Scientist: The target is a NusG-like N-terminal domain-containing protein from Planctomycetota, possibly just one domain of it: MLKLSENPAILTSEVESLAELTGTWWIAHTKARFEKVFAWDMLSRGIGYFLPMWEKVIFSGGRKRRVMMPLFTSYVFFCGTDEDRYRAMATNRLCQTIEVFDQDRLVQELTRIEKALVGKAIIDHYPHLPVGGRCRITSGPMMGTEGVVIERNNTKARMVLEVTILGRGALIEIDADLLEHID

The starting design is this minibinder: DEEREAFEAILFARLAIFAARARLDRERGVLDEEAARDVFEYFKRKARRYGLPEVEETAEELEEYLLSQ

Predicted starting complex, target first:
């Protein structure tokens, strides 16, 4: 069982970039919620893997908690020999492994995802909160306040809203997880 | 920009995963072709909406490969 504070690396720690992995790429279709433990199993067996994850912020009891969530639920990419494919199945973490026909295209696109995640470039986790969209604050001291998204701070998952307070417009910066779309 | 490129790569990866699963379902004789066409249409519409012609073309090619006679 993984410790609560320990997540596997997004890319196997034996390399510094996805492009350094050699062999054939497969898609591991994991059993429910086994993405992380499968990545640990790959690392311990020396099999290259890529488990893209994003940081989800959860509010519980007024506390902000950060959880790493697989970007592709129930899927991990791995790379190696045909023997490594059998060894991955032997973990008993998988429903199946899936061949990818266009290996070069897959590597190209996964590398783009890797760059975005390593550089902490923004993956749009809040497509329902576009600039210009109306939203409402769902918790905290400003709960119930409505506003319009003026700016999105993609690196910190924060939004700048224009709201009306006491008849005057104001700009506030707030965690995107505290917002819901209202039109 | 980097956000658009990341979104394209994610959409492509989701399409690739779906197509791989659909191929296995076809080989097992359990593919719901009408549902699969709807999912391929979803990917094509999303690619078109965000100006991702290579993803749209890939979705068309995969749909033809898997669902044509």
């Amino acid at each position: 069982m993984l410790k609560l504070s320990e997540n596997p690396a997004i890319l196997t720690s034996e390399v510094e970039s996805l492009a350094e992995l050699t062999g054939t790429w497969w898609i591991a279709h994991t059993k429910a919620r086994f993405e992380k433990v499968f990545a640990w199993d790959m690392l311990s067996r020396g099999i290259g893997y890529f488990l893209p994850m994003w940081e989800k912020v959860i509010f519980s009891g007024g506390r902000k908690r950060r959880v790493m969530m697989p970007l592709f639920t129930s899927y991990v990419f791995f790379c190696g020999t045909d023997e490594d494919r059998y060894r991955a199945m032997a973990t008993n973490r998988l429903c199946q492994t899936i061949e990818v026909f266009d290996q070069d295209r897959l590597v190209q696109e996964l590398t783009r995802i890797e760059k975005a995640l390593v550089g902490k470039a923004i993956i749009d986790h809040y497509p329902h909160l576009p600039v210009g969209g109306r939203c409402r604050i769902t918790s905290g001291p400003m709960m119930g306040t409505e506003g319009v998204v003026i700016e999105r701070n993609n690196t910190k998952a924060r939004m700048v809203l224009e709201v009306t307070i006491l008849g005057r417009g104001a700009l506030i910066e707030i965690d995107a997880d505290l917002l819901e779309h209202i039109d | 920009d980097e956000e658009r490129e990341a979104f394209e790569a994610i959409l492509f990866a989701r399409l690739a995963i779906f197509a791989a699963r659909a191929r296995l379902d076809r080989e097992r004789g359990v593919l719901d072709e009408e549902a699969a066409r709807d999912v391929f249409e979803y990917f094509k519409r999303k690619a078109r909406r965000y100006g991702l012609p290579e993803v749209e073309e890939t979705a068309e090619e995969l749909e033809e490969y898997l669902l044509s006679q």

Colleague: All the structures and binding changes here are computed predictions, unconfirmed by measurement.

Scientist: In the binder's first helix, Ala6 only grazes the target's Ala116. How does the Ala6Met mutant bind compared with the starting design, our baseline?

Colleague: It is predicted to bind about as well. Met6 rests against the target's Ile113 and Ala116, the pose shifts, and the binder's Leu24 meets the target's Gln96. These extra contacts bring no evident advantage, so Ala6 stays.

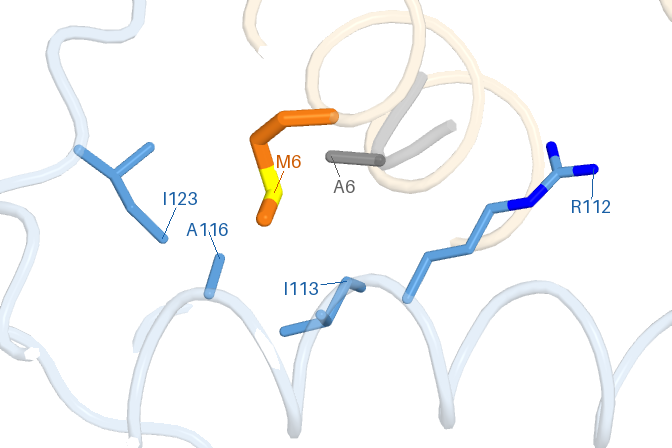
Ala6Met near the target's Arg112, Ile113, Ala116 and Ile123, with the old side chain gray, the new one orange and target residues blue. The close-ups each come from a single predicted structure, whose polar contacts are dashed; only those that persist from model to model count as bonds in the text.

Scientist: Glu3, in the same helix, lies close to the target's Asp124, another negative charge. Is Glu3Ala beneficial, detrimental or neutral?

Colleague: Strongly beneficial, by prediction. Ala3 makes no lasting target contact, so the gain probably comes from relieving charge repulsion. Farther along the helix, Ala19 now meets the target's Phe101, Leu24 meets its Gln96, and Arg23 hydrogen-bonds to the backbone of its Glu99. This mutant becomes the baseline.

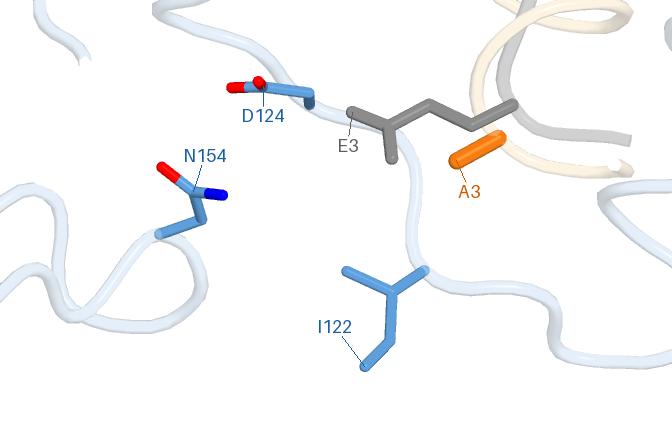
Glu3Ala with the target's Ile122, Asp124 and Asn154.

Scientist: Arg21, also in the first helix, hydrogen-bonds to the target's Tyr75 and lies against both that residue and Ile98. Could Arg21Phe give a tighter hold?

Colleague: No, the predicted hold is far looser, and the mutant cannot be placed reliably on the target. Arginine offers a flexible stem for packing and a polar tip for hydrogen bonding. A rigid phenyl ring has no such tip, which may explain the loss. Arg21 stays.

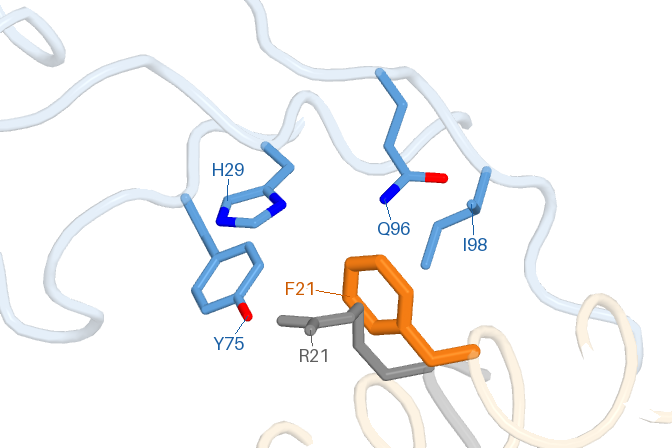
Arg21Phe with the target's His29, Tyr75, Gln96 and Ile98.

Scientist: The binder's Phe12 sits against Arg105 and Glu109 on a target helix. What does Phe12Tyr do to binding?

Colleague: It strengthens predicted binding. Tyr12 keeps both contacts and adds the target's Leu106. A ring with a hydroxyl plausibly suits this partly charged surface better, although no new hydrogen bond appears. The baseline now carries Glu3Ala and Phe12Tyr.

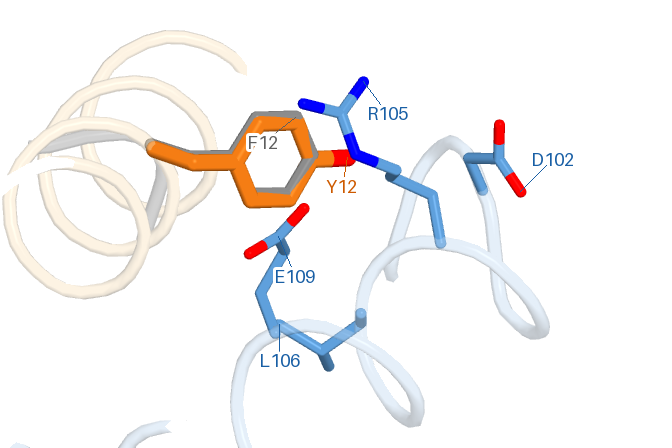
Phe12Tyr with the target's Asp102, Arg105, Leu106 and Glu109.

Scientist: In the binder's third helix, Tyr65 leans on Phe101 in a target loop. Should I prioritize Tyr65Arg when choosing binders to make?

Colleague: There is no particular reason to, as predicted binding is essentially unchanged. Arg65 still touches Phe101, so its long side chain seems able to stand in for the ring. The baseline keeps Tyr65.

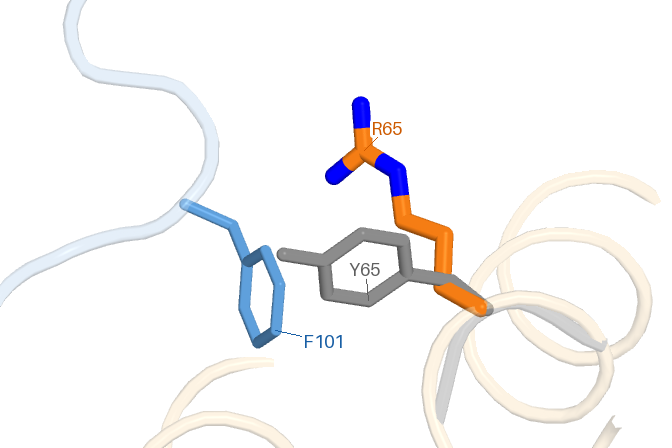
Tyr65Arg beside the target's Phe101, with the old binder laid onto the new pose.

Scientist: Its neighbor Leu66 also contacts the target's Phe101. How does the Leu66Met mutant compare with the baseline?

Colleague: It is expected to bind more weakly. Met66 touches the same ring, so the contacts alone don't explain the drop. Perhaps branched leucine fits more snugly than flexible methionine. Leu66 stays.

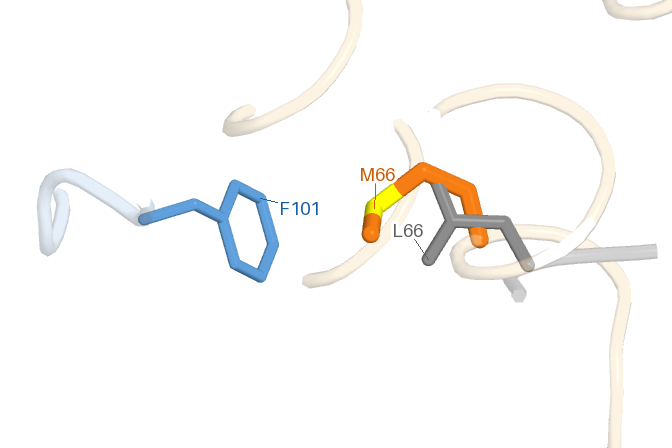
Leu66Met beside the target's Phe101.

Scientist: Back in the first helix, Arg23 hydrogen-bonds to the backbone of the target's Glu99 and lies against its Phe101. Which label fits Arg23Asn?

Colleague: Highly detrimental, in the prediction. Asn23 still touches Phe101, but the hydrogen bond is gone, and the binder's Leu66 loses contact with that ring. Asparagine can donate hydrogen bonds but is probably too short to make this one. The baseline keeps Arg23.

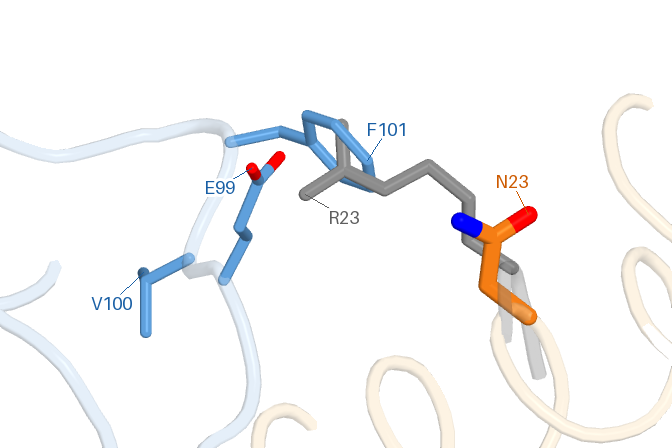
Arg23Asn with the target's Glu99, Val100 and Phe101.

Scientist: Glu54, in the third helix, just brushes the target's Arg105. Could Glu54Ser tighten the hold?

Colleague: No, the modelled hold stays similar. Ser54 forms a hydrogen bond to Arg105, but that may only make up for losing a loose attraction between opposite charges. Glu54 stays.

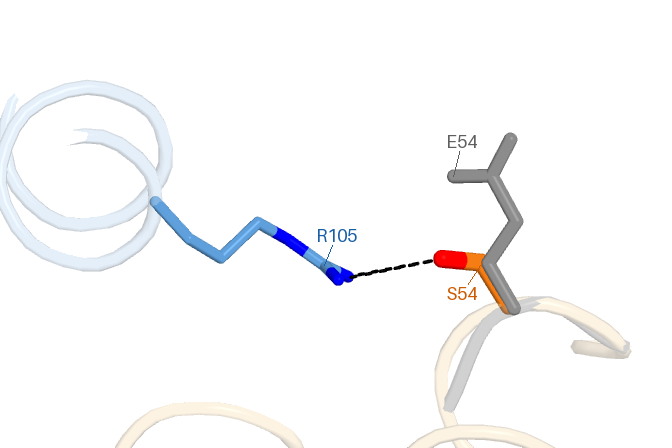
Glu54Ser beside the target's Arg105, with the old binder laid onto the new pose.

Scientist: What does Arg23Val do, replacing the binder arginine that links to the target's Glu99 backbone and Phe101?

Colleague: It sharply weakens predicted binding, and no dependable binding arrangement emerges. Valine's short side chain cannot hydrogen-bond, and its branching near the backbone is a poor match for a helix. Losing the link to Glu99 is a likely cause, as with asparagine. The replacement is dropped.

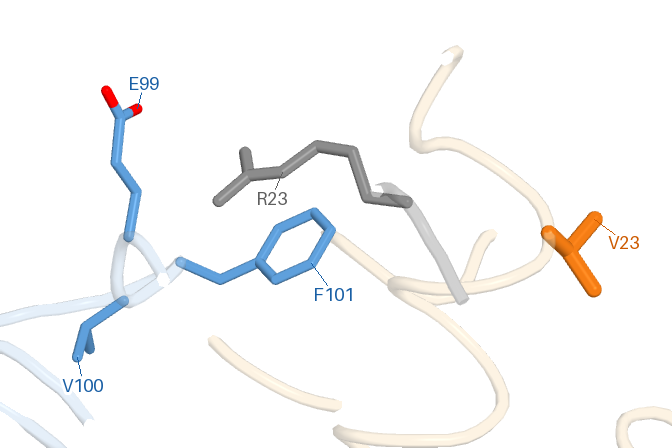
Arg23Val with the target's Glu99, Val100 and Phe101, the mutant laid onto the earlier design's pose.

Scientist: Should I prioritize Arg23Tyr, which puts a ring and a hydroxyl where arginine meets those same two target residues?

Colleague: No, deprioritize it. Predicted binding falls steeply, and the mutant's position on the target is uncertain. Tyrosine is large and can donate a hydrogen bond, but it presumably cannot reproduce arginine's flexible reach and positive tip. Arg23 remains.

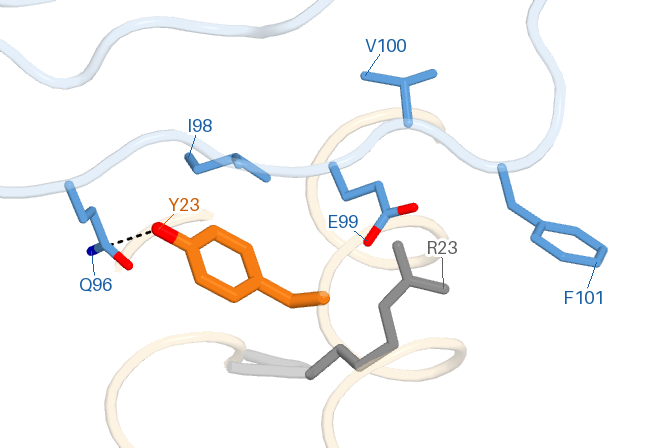
Arg23Tyr with the target's Gln96, Ile98, Glu99, Val100 and Phe101.

Scientist: Leu62, within the third helix, rests on the target's Phe101. How does Leu62Pro bind relative to the baseline?

Colleague: Far more weakly, according to the prediction. Pro62 has no stable target contact. The binder's Ala19 and Tyr65 also lose Phe101, and Leu24 loses the target's Gln96. A new salt bridge from the binder's Glu8 to the target's Arg112 does not compensate. Proline lacks the backbone hydrogen a helix needs, so it probably distorts the helix as well as removing leucine's packing. Leu62 stays.

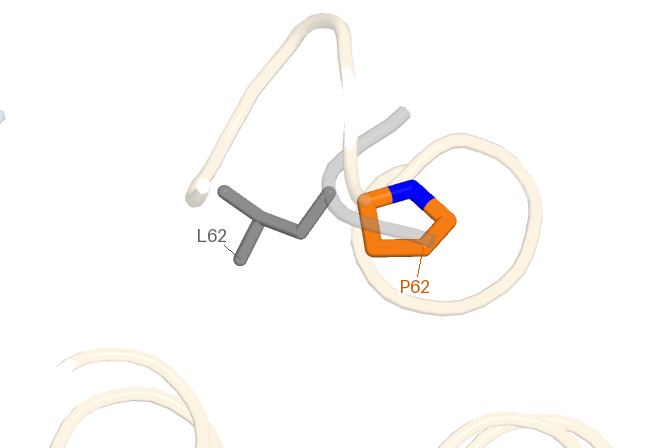
Leu62Pro with the old binder laid onto the new pose, and no target residue near enough to draw.

Scientist: Phe7, in the first helix, makes no consistent contact with the target. Would you call Phe7Ala beneficial, detrimental or neutral?

Colleague: Neutral, as computed. Ala7 doesn't engage the target either, which suggests the ring contributes little to the interface. Elsewhere, the binder's Ile17 and Tyr50 pick up the target's Ile27 and Pro127, respectively, without apparent benefit. The baseline keeps Phe7.

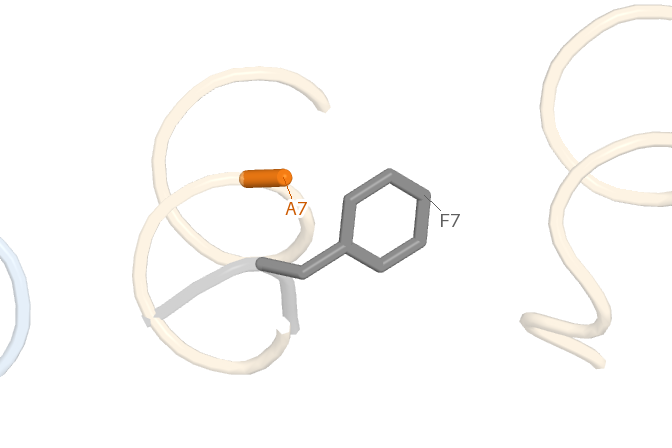
Phe7Ala, with no target residue near enough to draw.

Scientist: Ala13, in that same helix, sits against Phe72 in a target loop. Might Ala13Val give a tighter hold?

Colleague: No, the predicted hold is much the same. Val13 touches the target's Phe72, Phe77 and Leu110, but the pose shifts and the binder's Arg21 no longer lies against the target's Tyr75. The added hydrophobic contact may be offset by that adjustment. Ala13 stays.

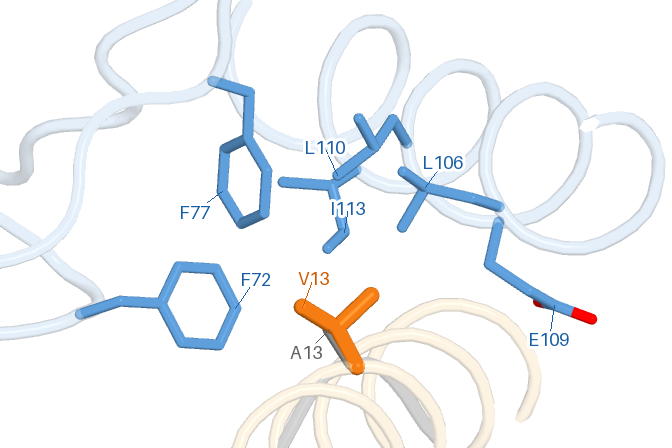
Ala13Val with the target's Phe72, Phe77, Leu106, Glu109, Leu110 and Ile113, the old binder laid onto the new pose.

Scientist: The binder's Ala20 lightly touches the target's Ile27, Ile98, Glu99 and Phe101. What does Ala20Thr do to binding?

Colleague: It greatly weakens predicted binding, even though Thr20 presses against Ile27 and Ile98 and the binder's Ile17 also reaches Ile27. Those contacts don't account for the loss. Threonine may crowd a tight spot or bury its hydroxyl among hydrophobic residues, and it favors helices less than alanine does. Ala20 stays.

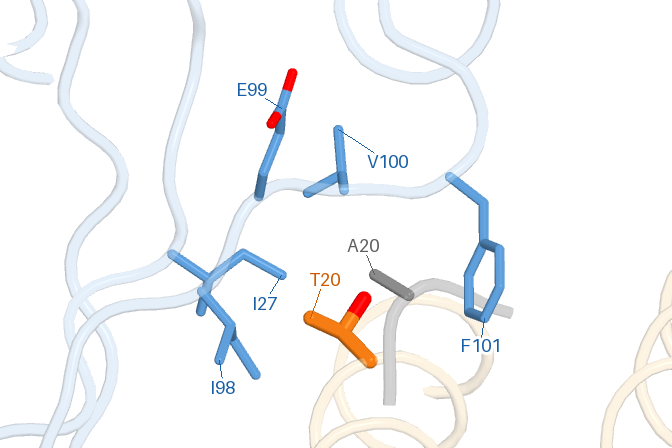
Ala20Thr with the target's Ile27, Ile98, Glu99, Val100 and Phe101.

Scientist: Arg23Met puts a long, uncharged side chain in place of the arginine that meets the target's Glu99 backbone and Phe101. Should I prioritize it?

Colleague: No, predicted binding falls a long way. Met23 still touches Phe101, but the hydrogen bond disappears, the pose shifts, and the binder's Ala19 and Leu66 lose that ring. Taken with the other replacements here, this suggests that packing is not enough without arginine's polar reach. Arg23 stays.

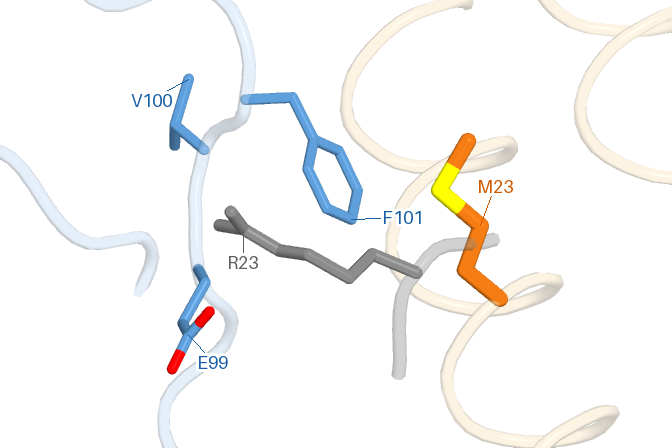
Arg23Met with the target's Glu99, Val100 and Phe101.

Scientist: Which design comes out best overall?

Colleague: The one carrying Glu3Ala and Phe12Tyr. It is predicted to bind far better than the starting design, and its interface is modelled with confidence. Its sequence is: DEAREAFEAILYARLAIFAARARLDRERGVLDEEAARDVFEYFKRKARRYGLPEVEETAEELEEYLLSQ

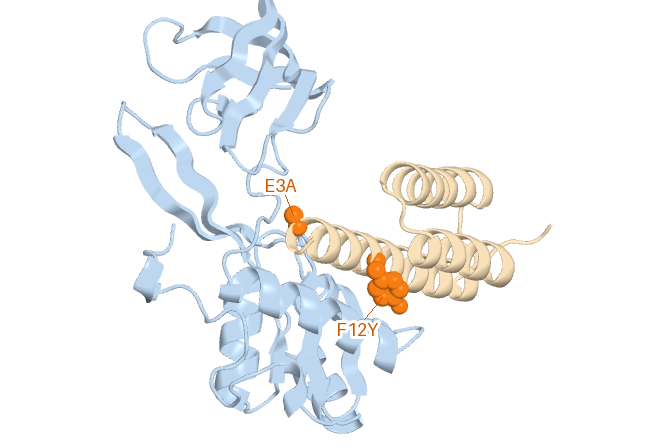
The whole final complex, with the target pale blue, the binder pale orange and the side chains that differ from the start as orange spheres.

Scientist: What does this target want from a binder?

Colleague: The predictions favor a first helix that combines hydrophobic packing with well-placed arginines. Binder Ala9, Ile10, Ala13 and Ile17 cover a patch including the target's Leu71, Phe72, Phe77 and Ile113, while tyrosine is preferred to phenylalanine at position 12, against Arg105, Leu106 and Glu109. Arg21 hydrogen-bonds to the target's His29 and Tyr75, and Arg23 to its Glu99 backbone, and neither tolerates the replacements tried. Arg14 and Arg28 also form hydrogen bonds, to the target's Leu71 backbone and Gln96, but their importance is untested.

The target's Phe101 gathers binder residues 19, 23, 62, 65 and 66. Leucine is favored at 62 and 66, while 65 accepts tyrosine or arginine. The predictions argue for a small alanine at 20, against proline within the third helix, and against a negative charge at position 3, near the target's Asp124. Extra contacts alone, as at positions 6, 13 and 54, bring no predicted gain.